Side-chain swaps in a nanobody against a Paenibacillus DUF1572 protein

The nanobody covers a surface of helices and adjoining loops on a DUF1572 domain-containing protein from Paenibacillus. Alanines, isoleucines and a proline make much of this patch nonpolar, while arginine, aspartate and glutamate side chains supply charge. The structures and binding effects described here, however plausible, are computed predictions and have not been measured.

Target sequence: MDFSMREFKIISKHRMNDQYLVKLRACVEVLDEQVLWQVGEAETNSMGGIVNHIMVHVRRNAAKLIDPTITYKQGMEDSFIPSVQDKVQLMVEVEEAFSSFCAALDNTGAIDMYNVYHVVEHTAYHLGQIIDRVQRLANYRFQFVQTGLNEKTLRAIVQQSLNTSGK

Starting nanobody sequence: EVQLLESGGGEVQPGGSLRLSCAASGFTFSNAALSWYRQAPGKQREWVSTIYRNGSTDYAESVKGRFTISRDNAKNTLYLQMSSLRAEDTAVYYCAAVELDEDGTRIKFYWGQGTLVTVKP

The predicted pose of the binder on its target:
């Protein structure tokens, strides 16, 4: 495997798993069930709907990394309105989707780098929406940078993984 | 219980050929993408080839033109035909399967125990 491809996979994996998933979990954990699923007057989607949308996007693209011939009958717009609104079940599905994406990166040789980059971008975009809304609704400020969810820590984790998997 | 059982490994002279098989059970074989990986002593596991559900194939650059992946859905068996073998091909070869559910959204990974291929120096 080309070193640049291996580095890209390792960066993407740790960014998704050790930054975005951790932050997403923290956001959902501080919300009660009713707040998670409510749609405010100025909002088009609930926070739970946005979380579900991230999950579906991650899961589908993990499957496409494994089998790029997959096509889906339903588009992504339906993923903002899940049929079952249950906080515990939502997080089970989120954890499984992110785990599957990381496993796909670890266990595929040929990947569509454009697709992986898009998954990272898409997750970050919607996570930012969720973080901003949680902080406003809960009158709460996450201390992610101070608690180690920062670029310095991420780079260290990536470098350690590059050293062990490259050796 | 899911099982992937590799066979067909052994010793071979440079330029020789081997055919690896992977017998699968415990999942819907026709709904899986199937791959071969290999791990040489002291190296990380590397991808060799994948055959997708529709029969299309991908290969690592190091094996293109020498290795052929195939599947027999009726026998639940994955194959790797290896030819023009080189010392660098010496490794434990692993079968891997990724099963998809009916709508293609949920994936499950399965691994075999490996079969050793030794190409004499």
């Amino acid at each position: 495997m080309d070193f640049s491809m291996r580095e890209f996979k390792i960066i993407s994996k740790h960014r998704m798993n050790d930054q975005y998933l951790v932050k997403l979990r923290a956001c959902v954990e501080v919300l009660d069930e009713q707040v998670l699923w409510q749609v405010g007057e100025a909002e088009t989607n609930s926070m739970g709907g946005i979380v579900n949308h991230i999950m579906v996007h991650v899961r589908r693209n993990a499957a496409k990394l494994i089998d790029p011939t997959i096509t889906y009958k339903q588009g992504m717009e339906d993923s903002f309105i899940p049929s079952v609104q249950d906080k515990v079940q939502l997080m089970v599905e989120v954890e499984e989707a992110f785990s599957s994406f990381c496993a796909a990166l670890d266990n595929t040789g040929a990947i569509d780098m454009y697709n992986v980059y898009h998954v990272v971008e898409h997750t970050a975009y919607h996570l930012g929406q969720i973080i901003d809304r949680v902080q406003r609704l809960a009158n709460y400020r996450f201390q992610f940078v101070q608690t180690g969810l920062n670029e310095k820590t991420l780079r260290a984790i990536v470098q350690q993984s590059l050293n062990t998997s490259g050796k | 219980e899911v099982q992937l059982l590799e066979s067909g490994g052994g010793e071979v002279q440079p330029g020789g050929s081997l055919r690896l098989s992977c017998a699968a059970s415990g999942f819907t074989f026709s709904n899986a993408a199937l791959s071969w990986y290999r791990q040489a002593p002291g190296k990380q596991r590397e991808w060799v080839s994948t055959i997708y559900r529709n029969g299309s194939t991908d290969y690592a650059e190091s094996v293109k033109g020498r290795f052929t992946i195939s599947r027999d859905n009726a026998k639940n068996t994955l194959y790797l035909q290896m030819s023009s073998l080189r010392a660098e091909d010496t490794a434990v070869y692993y079968c891997a399967a990724v099963e998809l559910d009916e709508d293609g959204t949920r994936i499950k990974f399965y691994w075999g125990q490996g079969t050793l291929v030794t190409v004499k120096p």

Residues are numbered sequentially along each chain, without an antibody numbering scheme. Each variant makes one swap in the parent sequence, meaning the best design so far, and is compared with it.

1. The swap D58P, in the nanobody's CDR2, is expected to reduce affinity. D58 only grazes target A110, yet the proline variant cannot be placed reliably on the target. So light a contact does not explain the result, though proline may distort the local backbone.

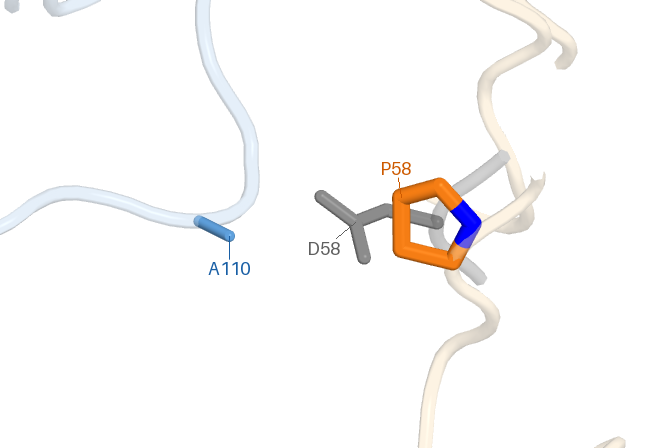
D58P beside target A110, with the old side chain in gray, the new one in orange and the target in blue. Only one of the repeated predictions is pictured each time, with dashes for its possible hydrogen bonds; the text goes by what most predictions agree on, which may be fewer bonds.

2. R106Q, in CDR3, is disfavored by the calculation. Nanobody R106 forms salt bridges with target E93 and E96, although it also lies near the like charge of target R59. With neutral glutamine, no dependable binding arrangement emerges, suggesting that attraction to the glutamates outweighs the repulsion.

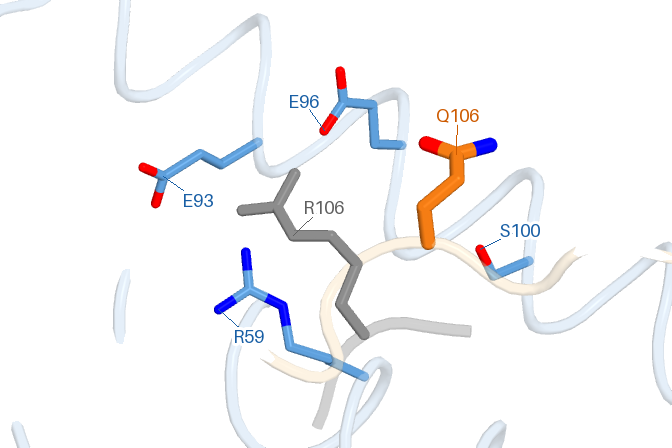
R106Q with target R59, E93, E96 and S100.

3. The CDR2 variant Y52G is predicted to bind more weakly. The tyrosine rests against target I66, D67 and P68, where a helix gives way to a loop. Glycine has no side chain to cover that surface, which may be why the variant's position on the target is uncertain.

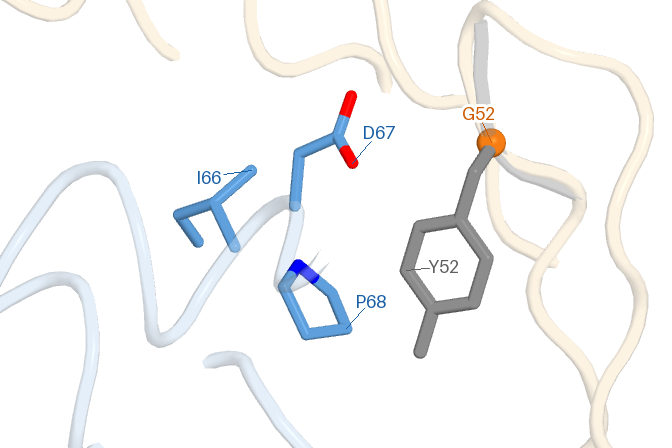
Y52G laid onto the parent's pose, with target I66, D67 and P68.

4. In CDR3, F109T is expected to hurt binding. The phenylalanine ring lies across target I66, A103, A104 and N107, whereas the threonine variant yields no convincing complex. A short, partly polar side chain probably cannot span this largely nonpolar helical surface.

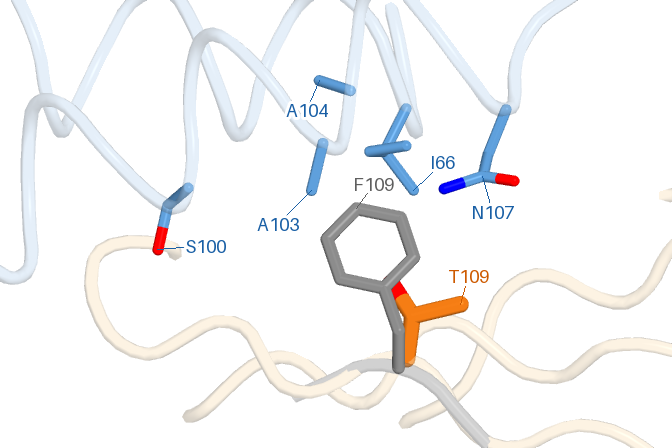
F109T superimposed on the parent's pose, with target I66, S100, A103, A104 and N107.

5. The CDR3 swap T105Y is expected to lower affinity. T105 sits against target R59, and with tyrosine in its place the modelled complex becomes unreliable. The much larger ring may be hard to accommodate, but no specific clash is established.

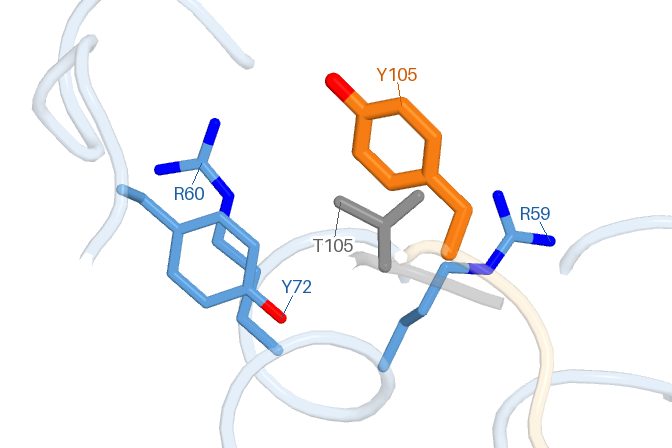
T105Y near target R59, R60 and Y72.

6. R53P, in CDR2, is predicted to weaken binding. The swap removes a salt bridge to target D67, and the variant has no well-defined placement. Either the lost charge or proline's restriction of the backbone could be responsible. The starting design remains the parent sequence.

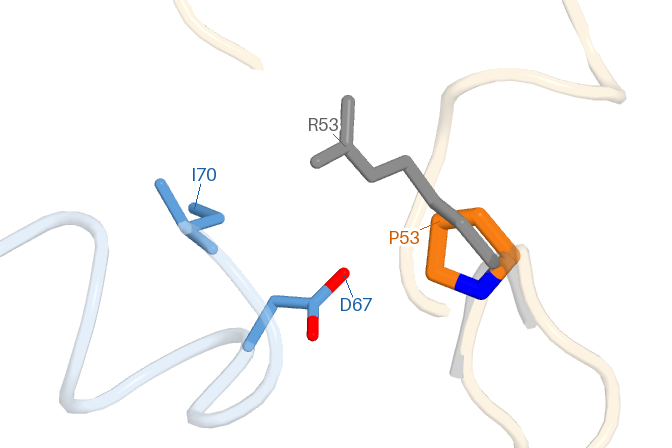
R53P laid onto the parent's pose, with target D67 and I70.

7. A33T, in CDR1, is expected to enhance affinity greatly. Alanine scarcely reaches target I66, but threonine presses against that residue and forms a hydrogen bond to its backbone. Its methyl and hydroxyl groups seem well matched to a spot that offers both a nonpolar side chain and a polar main chain. A33T is carried forward in the parent sequence.

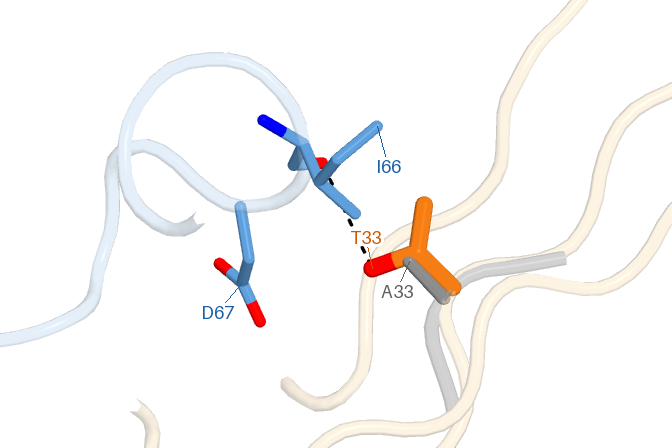
A33T with target I66 and D67.

8. The CDR2 swap Y52K is strongly disfavored by the calculation. In the current parent, Y52 lies against target D67 and P68. Lysine could in principle pair with the aspartate, but the variant finds no credible fit. A flexible, charged chain appears to be a poor substitute for a broad ring here.

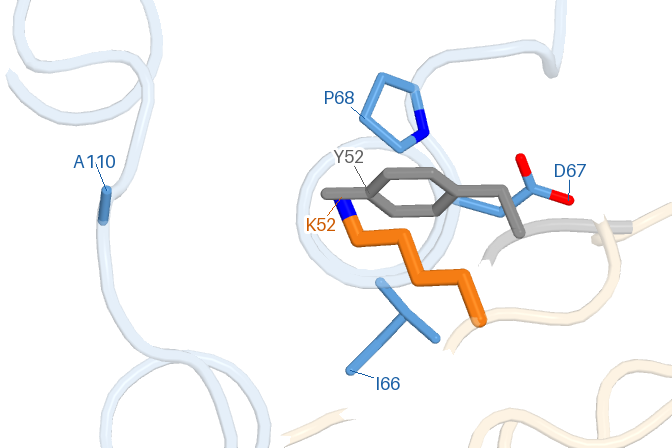
Y52K with target I66, D67, P68 and A110.

9. With F109L in CDR3, the nanobody is predicted to bind much more weakly. Leucine keeps the contact with target N107 but loses I66, A103 and A104. Elsewhere, nanobody Y52 gains contact with target I66, while nanobody I107 parts from target A63. Together with F109T, this suggests that the position needs the reach and flat face of a ring, and that nonpolar character alone is insufficient.

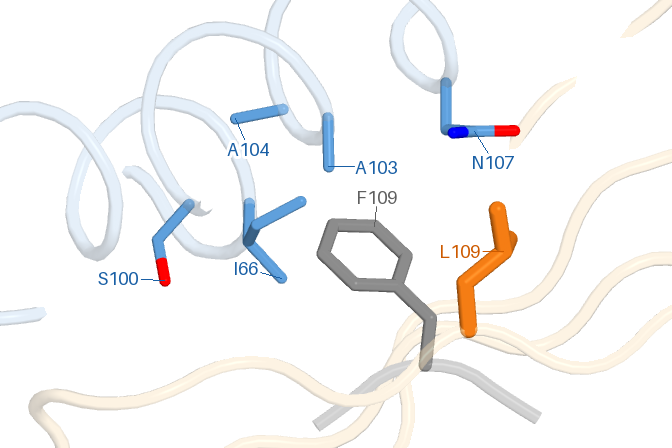
F109L with target I66, S100, A103, A104 and N107.

10. I107N, also in CDR3, is expected to reduce affinity sharply. Isoleucine fits against target A62, A63, I66 and S100, of which asparagine retains only I66. Nanobody L100 gains contact with target I66, but other neighbors let go: G104 loses its backbone hydrogen bond to target Y72, T105 leaves that same tyrosine, and R106 no longer rests on target R59. A polar amide on this mostly nonpolar patch probably unsettles the surrounding loop.

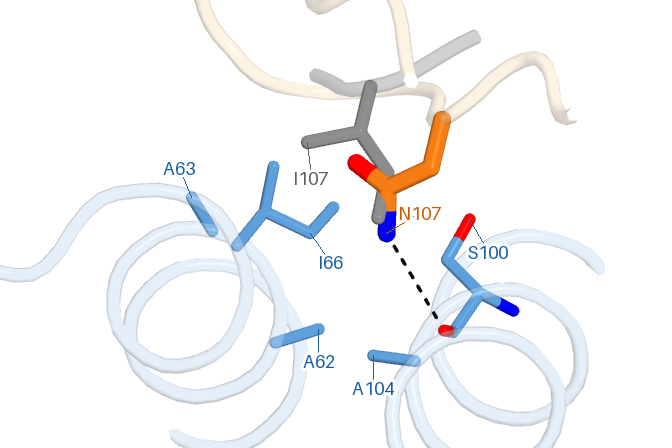
I107N with target A62, A63, I66, S100 and A104.

11. The CDR2 swap Y52F is expected to hurt binding. The ring keeps target P68 and exchanges D67 for I66, while nanobody D58 loses contact with target A110. The predicted penalty is smaller than for lysine, so the ring probably does part of the work, with the tyrosine hydroxyl adding something near the polar loop.

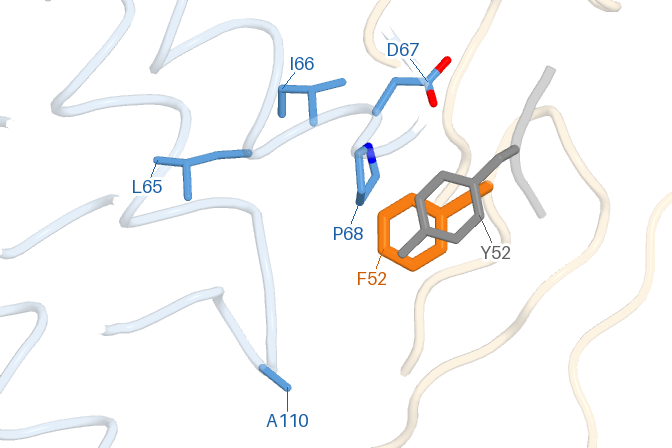
Y52F with target L65, I66, D67, P68 and A110.

12. Y52G, now made in the parent carrying T33, is predicted to bind far more weakly. The side chain that met target D67 and P68 is gone, and the nanobody again lacks a trustworthy placement. The threonine in CDR1 apparently cannot make up for the missing ring.

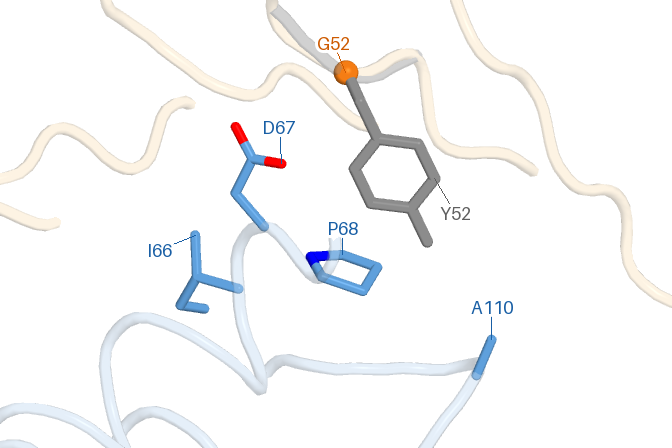
Y52G overlaid on the parent's pose, with target I66, D67, P68 and A110.

13. G104D, in CDR3, is strongly favored by the calculation. Aspartate preserves the backbone hydrogen bond that glycine makes to target Y72 and adds packing against target I70. No salt bridge appears, so the benefit may come from the added contact or from a less flexible loop, which gives up less freedom on binding. G104D joins A33T in the parent sequence.

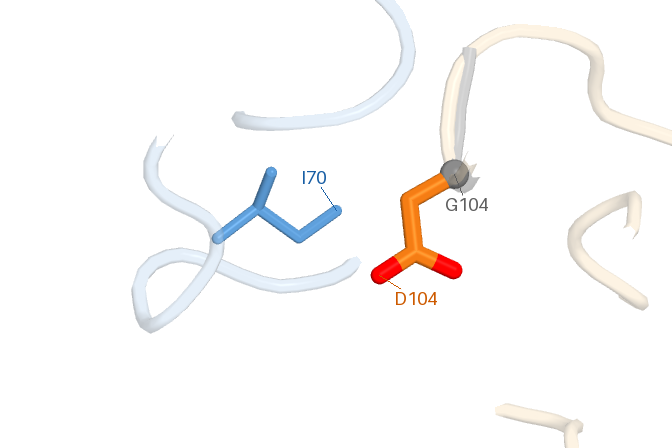
G104D beside target I70.

14. In the parent carrying both T33 and D104, Y52G is expected to reduce affinity greatly. The tyrosine's contacts with target D67 and P68 disappear, glycine makes no lasting contact of its own, and nanobody D58 separates from target A110. Glycine is thus disfavored in each of these backgrounds, which points to a role for Y52 that the other swaps do not replace.

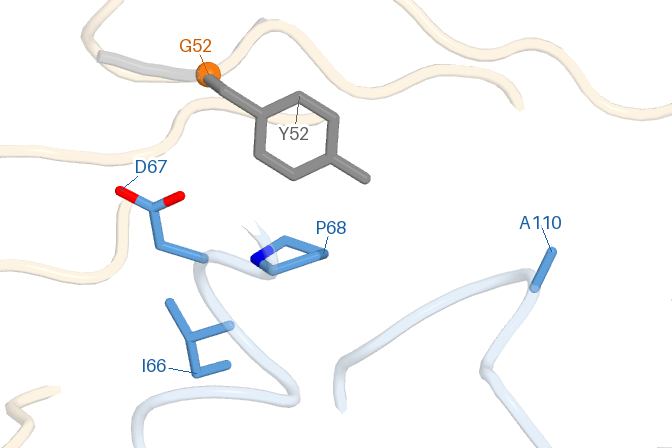
Y52G with target I66, D67, P68 and A110.

15. The CDR3 swap L100I is disfavored by the calculation. Leucine touches target A63 in this parent, whereas isoleucine meets I66 and I70. These contacts are all nonpolar and do not explain the difference, although branching next to the backbone may suit the loop less well. The parent keeps L100.

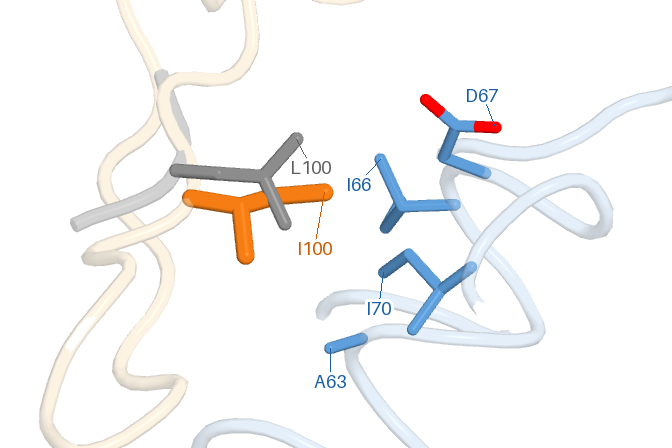
L100I with target A63, I66, D67 and I70.

16. The CDR3 variant I107L is predicted to bind more tightly. Leucine retains target A62, A63 and I66 but gives up S100. Nanobody W111, in the framework, switches from packing against target N107 to hydrogen bonding with it, while nanobody L100 loses target A63 and nanobody F109 loses target I66. Unlike asparagine, leucine keeps the nonpolar patch covered, and the new hydrogen bond may outweigh the lost contacts. The swap is kept.

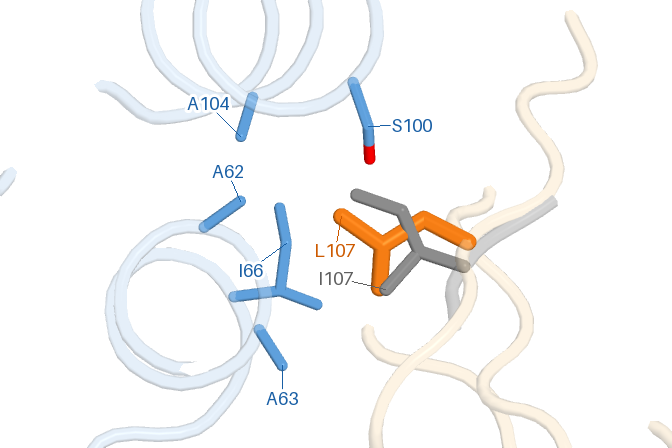
I107L with target A62, A63, I66, S100 and A104.

The best design of the series combines A33T, G104D and I107L. It is predicted to bind much more tightly than the starting nanobody, and its interface is modelled with confidence.

Final nanobody sequence: EVQLLESGGGEVQPGGSLRLSCAASGFTFSNATLSWYRQAPGKQREWVSTIYRNGSTDYAESVKGRFTISRDNAKNTLYLQMSSLRAEDTAVYYCAAVELDEDDTRLKFYWGQGTLVTVKP

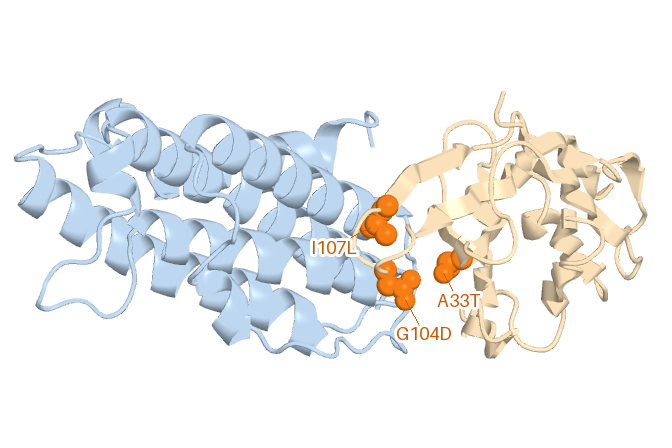
The final complex, with the target in pale blue, the nanobody in pale orange and the side chains changed by A33T, G104D and I107L as orange spheres.

For this target, the predictions favor a binder that covers the nonpolar helical surface with closely fitting side chains. Leucine at nanobody position 107 suits target A62, A63 and I66, and phenylalanine at 109 suits target A103, A104 and N107. Along the target stretch from I66 to Y72, the preferred nanobody residues are threonine at 33 for packing and a hydrogen bond to the target backbone, tyrosine at 52 against P68, and aspartate at 104 against I70.

Arginines at nanobody positions 53 and 106 supply the favored charges, the former pairing with target D67 and the latter with E93 and E96. Framework residues Y37, W47 and W111 meet target N107 through A110 in the model, although no swap tests their importance.

The calculations argue against proline at nanobody position 53 or 58, glutamine at 106, a bulky ring at 105, a polar side chain at 107, and loss of the ring at 52 or 109. Even the conservative swaps Y52F and L100I are expected to hurt, so the exact shape of a side chain appears to matter along with its chemical class.